User: What is the target, and where does the binder sit?

Model: The target is divalent cation tolerance protein. The site spans a helical surface and neighbouring loops, where a 64-residue minibinder is modelled. All structures and binding outcomes here are computed, not measured.

User: Here is the target: MIVLVETTASSRDEAERIARLCVERGLAACANIDEVRSIYRWQGEMQEETEFRILLKTARESLDALSALIRTNHSYEEPAILALEVCGGSPSFLAWVKENSRGEGG

And the starting binder: RRARENAERQRLAKEAAREYDEKYHGKGVSDREIGLKLAPVYRAAEEMDDEGFRRFLEEFRRSQ

This is the structural model for those sequences.
Amino acid sequence: MIVLVETTASSRDEAERIARLCVERGLAACANIDEVRSIYRWQGEMQEETEFRILLKTARESLDALSALIRTNHSYEEPAILALEVCGGSPSFLAWVKENSRGEGG
Amino acid sequence: RRARENAERQRLAKEAAREYDEKYHGKGVSDREIGLKLAPVYRAAEEMDDEGFRRFLEEFRRSQ
Repeated sequence: MIVLVETTASSRDEAERIARLCVERGLAACANIDEVRSIYRWQGEMQEETEFRILLKTARESLDALSALIRTNHSYEEPAILALEVCGGSPSFLAWVKENSRGEGG
Repeated sequence: RRARENAERQRLAKEAAREYDEKYHGKGVSDREIGLKLAPVYRAAEEMDDEGFRRFLEEFRRSQ
């Protein structure tokens, strides 16, 4: 099974660094990055800022390892990391994601 | 993004994770296996109190 993993970073450079690392370590098959506006409440105050979303495609079996890699290499102390199950897609693409997210490097 | 009462535990978890990754990455251990070993460290930082987590980390480091 494939999952989409989302996290956000405060700069494009950091988002690219994290995404590149995740793909290089084979813990995600690919990553998409886009600029987003984040709106949230923090310590009773409304916050609005530009962030950079990283969307990673990986095998379910690699989810916990991918999450650990992101947390270890993220400048935030507690980055937002969410996983969404993929209920379907083109078979060849799903197979490609699975093959390319096996944690190459060992 | 939430600096909470567990911020120190998260900092300590990240420090331990960096040490572990540096020790084992590229040394015949797969990157998935490294990450699976580290996932419980982050879970413990979230779930345990400060004292429990400190003991967990001592055990984690001793077992390396």

True or false: relative to this reference, the binder change D21E would favor binding.

Model: False; it is predicted to disfavor binding. Both aspartate and glutamate form a salt bridge with target R25, and binder N6 gains a hydrogen bond to target E78, so the contacts don't explain the loss. D21 stays.

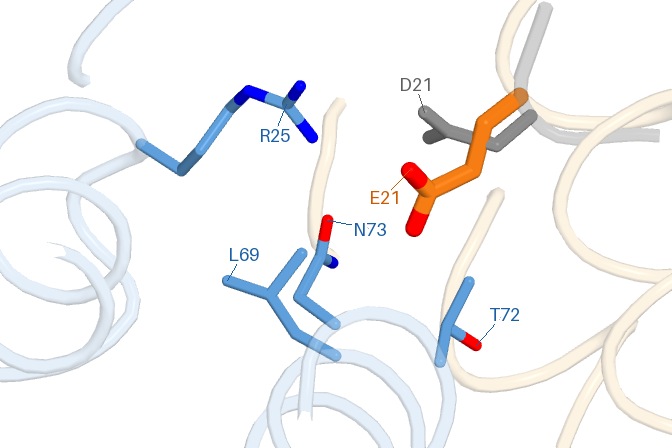
D21E beside target R25, L69, T72 and N73, with the old side chain gray, the new one orange and target residues blue. Only one of the repeated predictions is pictured each time, with dashes for its possible hydrogen bonds; the text goes by what most predictions agree on, which may be fewer bonds.

User: Does A17S weaken or strengthen binding?

Model: Neither; predicted binding is steady. Both small side chains rest against target T72 from the binder's first helix. The reference keeps A17.

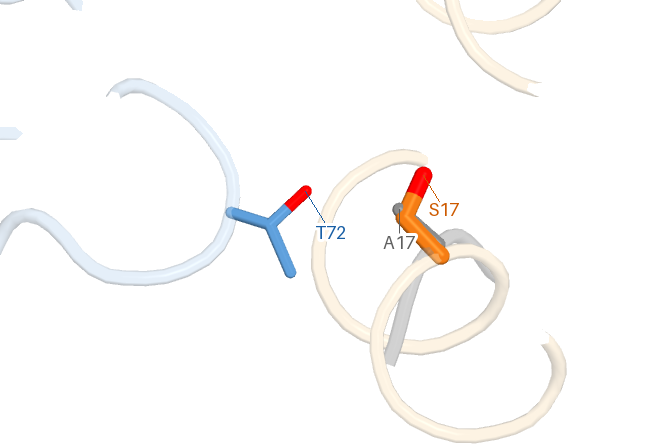
A17S beside target T72.

User: I need a binder at least as good as the reference. Does K14M with R32H clear that bar?

Model: No, it is predicted to fall short. Binder K14 lies against target T72 and hydrogen-bonds to the H74 backbone; methionine, unable to donate that bond, touches target E77 instead. In the second helix, R32H trades packing on target E61 and R102 for L27, S62 and a hydrogen bond to the E61 backbone. Neither change can be blamed alone, and neither is kept.

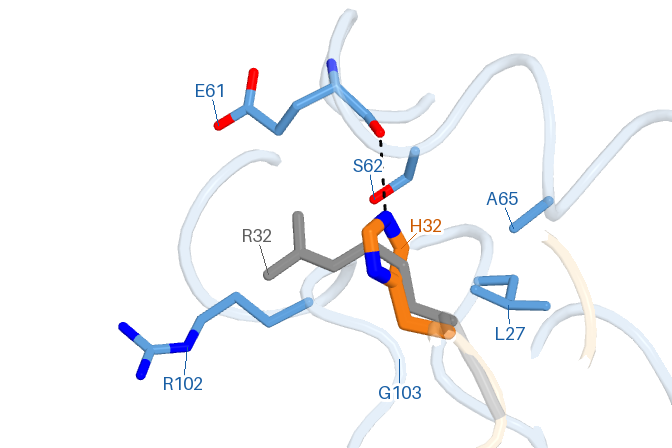
R32H among target L27, E61, S62, A65, R102 and G103.

User: Any binding penalty from H25G with G35A?

Model: Yes, a large predicted penalty, with no reliable placement of the binder. In the reference, which stands, binder H25 leans on target R25, while binder G35 grazes target D64, A65 and A68. Losing the histidine or crowding that close approach could be responsible.

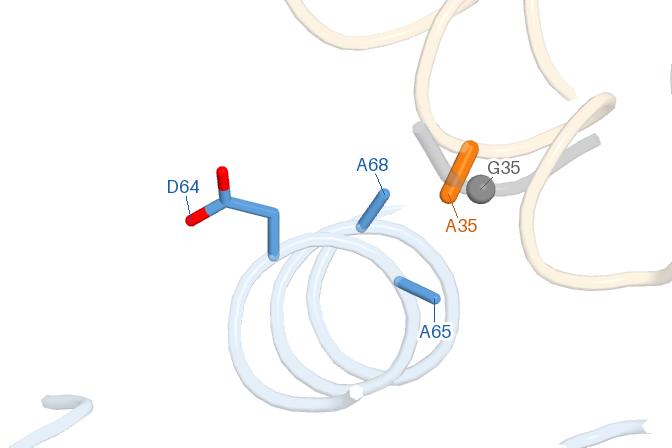
G35A near target D64, A65 and A68.

User: True or false: D31N would favor binding.

Model: True, as modelled, and this becomes the reference. Binder D31, in the second helix, packs against target R25 and L27 and forms a salt bridge with R25. Asparagine keeps the packing but swaps the bridge for hydrogen bonds to the target backbone at R25, G103 and G105. Binder H25 also bonds to the backbone of target G106. An amide can donate hydrogen bonds as well as accept them, which probably suits this exposed backbone better than a carboxylate does.

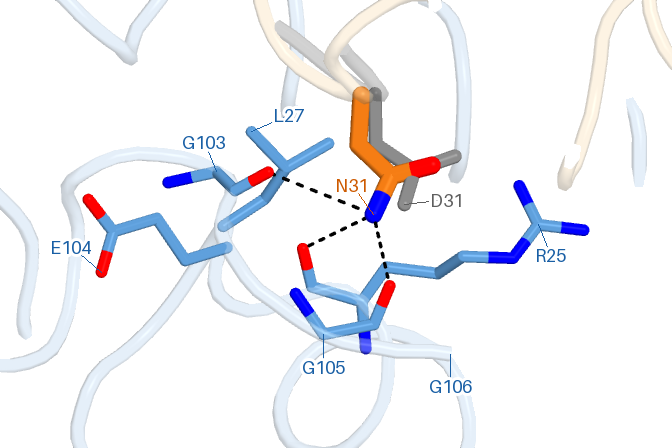
D31N with target R25, L27 and G103 through G106.

User: Does Q10R with G35I weaken or strengthen binding?

Model: It greatly weakens predicted binding and is dropped. Binder Q10 hydrogen-bonds to target R71 and touches E78 in the reference, but the variant has no trustworthy bound structure to compare. Branched isoleucine may not fit where glycine does, though Q10R could contribute.

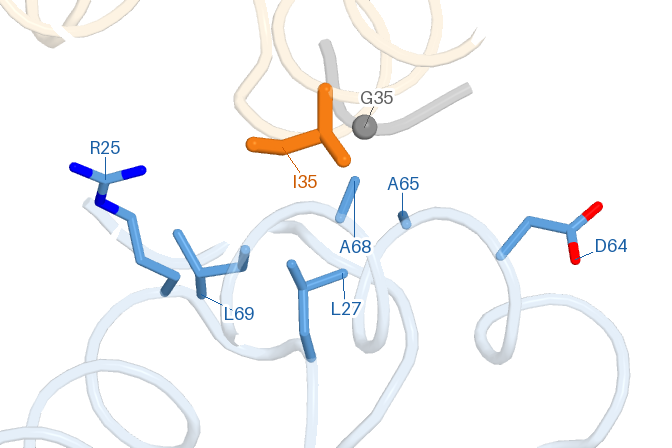
G35I with target R25, L27, D64, A65, A68 and L69.

User: Is E8D with G35Q at least as good as the reference?

Model: No, it falls far short in the prediction and is discarded. Binder position 8 makes no lasting target contact either way. Unlike glycine, Q35 packs against target L27, A65 and L69 and bonds to the L69 backbone. However, binder N31 loses its packing on target L27, and binder R32 on target E61. The larger side chain may gain contacts by displacing its neighbours.

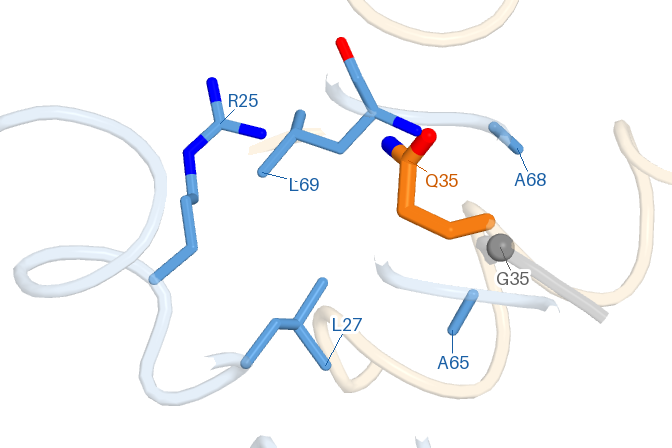
G35Q with target R25, L27, A65, A68 and L69.

User: Any binding penalty from Q10L with L38M?

Model: None; it's a predicted bonus, and both join the reference. Binder L10 gives up glutamine's hydrogen bond to target R71 but still touches E78. Where binder L38 only brushes target A68 and T72, methionine settles onto A68. Binder L36 and A39 also gain packing on target A65 and D64, although contacts with target G106 and L27 are lost. Flexible methionine may seat the second helix better, but this step doesn't isolate it.

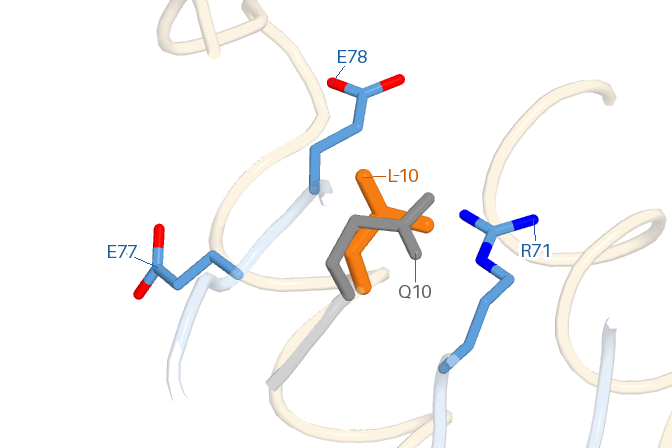
Q10L near target R71, E77 and E78.

User: True or false: M38H with A39R would favor binding.

Model: False; the pair is expected to disfavor binding strongly, and no dependable complex emerges. Binder M38 and A39, which both stay, rest on target A68 and D64 respectively. A polar ring and a long charged side chain may fit poorly in that close packing.

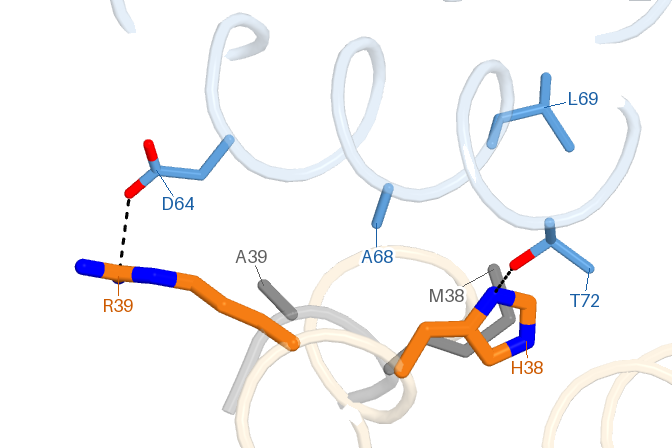
M38H and A39R with target D64, A68, L69 and T72.

User: Does A17L weaken or strengthen binding?

Model: It weakens modelled binding, so A17 stays. Leucine, like alanine in this reference, only skims target T72. Binder K14 and R18 gain contacts, but binder A39 loses target D64, perhaps because the added bulk shifts the helices.

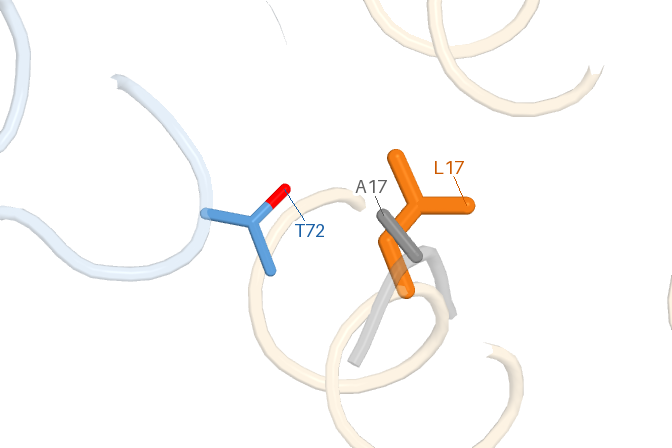
A17L beside target T72.

User: Does R4A clear the bar set by the reference?

Model: Yes, it is predicted to match it, without replacing it. Neither residue at this binder loop position holds a steady target contact. Binder R18 loses its hydrogen bond to the target T72 backbone at no evident cost.

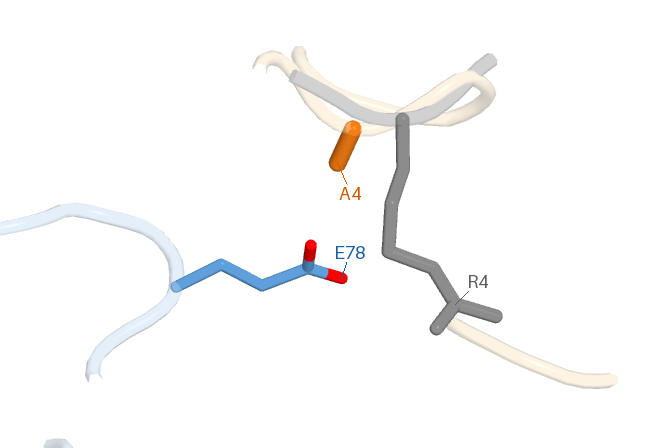
R4A with target E78.

User: Any binding penalty from R32Y?

Model: None predicted, and no bonus either, so R32 stays. Arginine packs on target E61, R102 and G103, with hydrogen bonds to S62, R102 and G103. Tyrosine instead packs on target S62 and bonds to the E61 backbone. Arginine's particular network therefore seems replaceable.

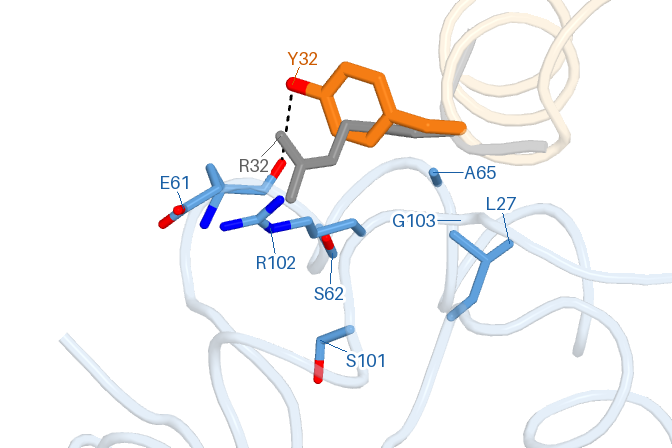
R32Y among target L27, E61, S62, A65 and S101 through G103.

User: True or false: H25L with Y42F would favor binding.

Model: False; computed binding is about the same, and the reference stands. Binder L25 keeps histidine's packing on target R25 without its hydrogen bond. Binder F42 keeps target A68 and R71, and packs against T72 where tyrosine hydrogen-bonds. Packing may matter more than polarity at these positions.

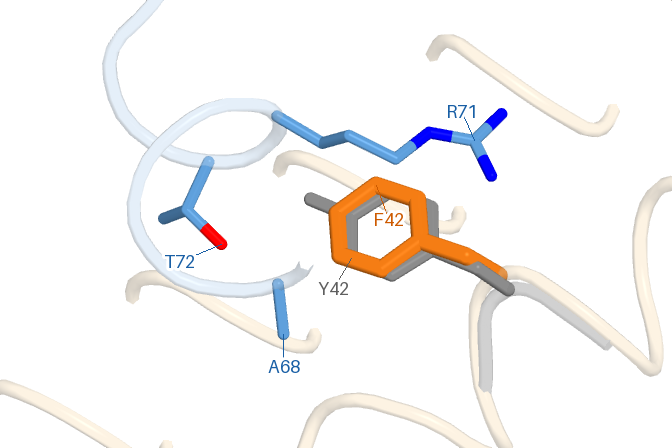
Y42F with target A68, R71 and T72.

User: Does A3Q weaken or strengthen binding?

Model: Neither; the prediction holds steady. This binder loop position has no persistent target contact before or after, and the change isn't kept.

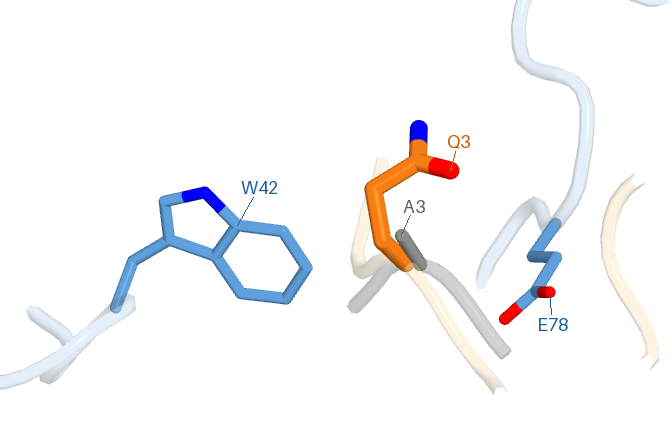
A3Q with target W42 and E78.

User: I need to at least equal the reference. Does S30F with P40E manage that?

Model: Yes, it is predicted to surpass it, and becomes the reference. Binder S30 hardly meets the target's G103 to G105 loop, whereas phenylalanine lies against E104. Binder position 40 has no steady target contact either way. Binder M38 gains target T72, and binder R32 shifts its packing from target R102 to L27 and S62, while hydrogen bonds from binder R18 to target T72 and binder R32 to target S62 disappear. The ring's broader surface plausibly helps, but P40E may contribute.

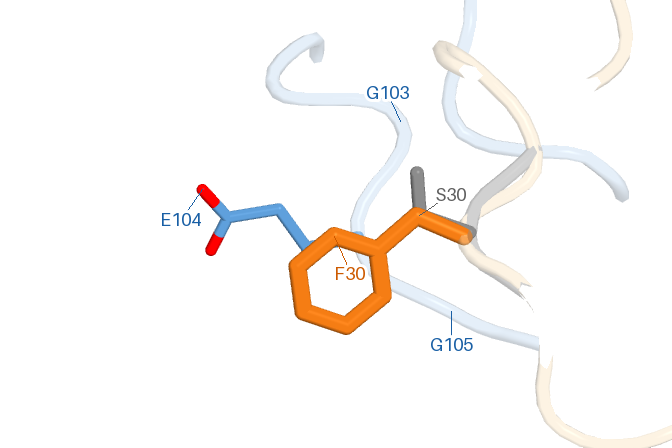
S30F beside target G103, E104 and G105.

User: Any binding penalty from K14L with D21Y?

Model: Yes, a large predicted penalty, so neither is kept. Leucine still touches target T72 but loses lysine's salt bridge to E77 and hydrogen bond to the H74 backbone. Tyrosine reaches target L69 but replaces aspartate's salt bridge to target R25 with a hydrogen bond, and binder H25 stops packing on that arginine. The lost charge pairs are a likely cause, though their shares are unknown.

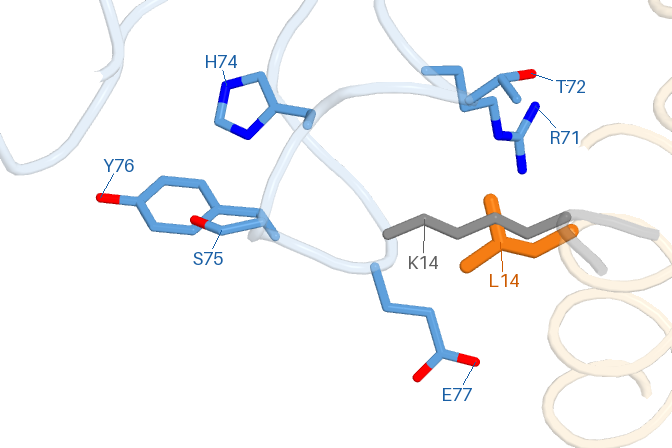
K14L with target R71, T72 and H74 through E77.

User: Which design is best overall?

Model: The one carrying Q10L, S30F, D31N, L38M and P40E. It is predicted to bind far better than the start, with a confidently modelled interface: RRARENAERLRLAKEAAREYDEKYHGKGVFNREIGLKMAEVYRAAEEMDDEGFRRFLEEFRRSQ

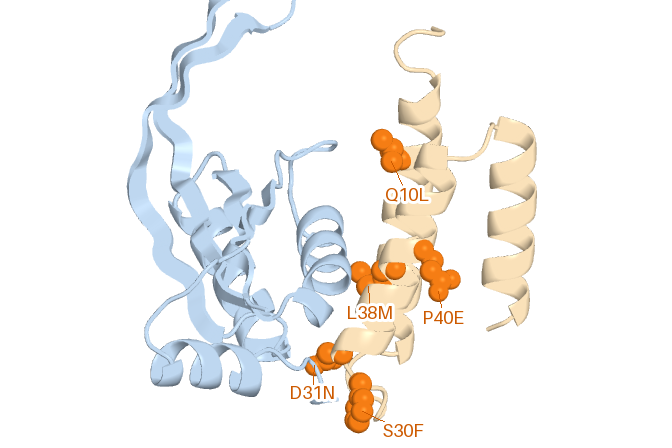
The final complex, with the target pale blue, the binder pale orange and side chains that differ from the start as orange spheres.

User: What does this target want from a binder?

Model: The predictions favor close packing on the target's D64 to T72 helix, through binder L36, M38, A39 and an aromatic ring at 42, with glycine at 35. Around that sit charge pairs: binder K14 with target E77, binder D21 with target R25, and binder E46 with target R71. Near the target's glycine-rich tail, they favor a neutral amide at binder 31 and possibly a ring at 30. Binder 32 accepts arginine or tyrosine.

They disfavor bulk at binder 17 and lengthening D21. Replacing binder G35, making 14 hydrophobic, or putting large polar residues at 38 and 39 also looks risky, though that evidence comes entirely from paired changes.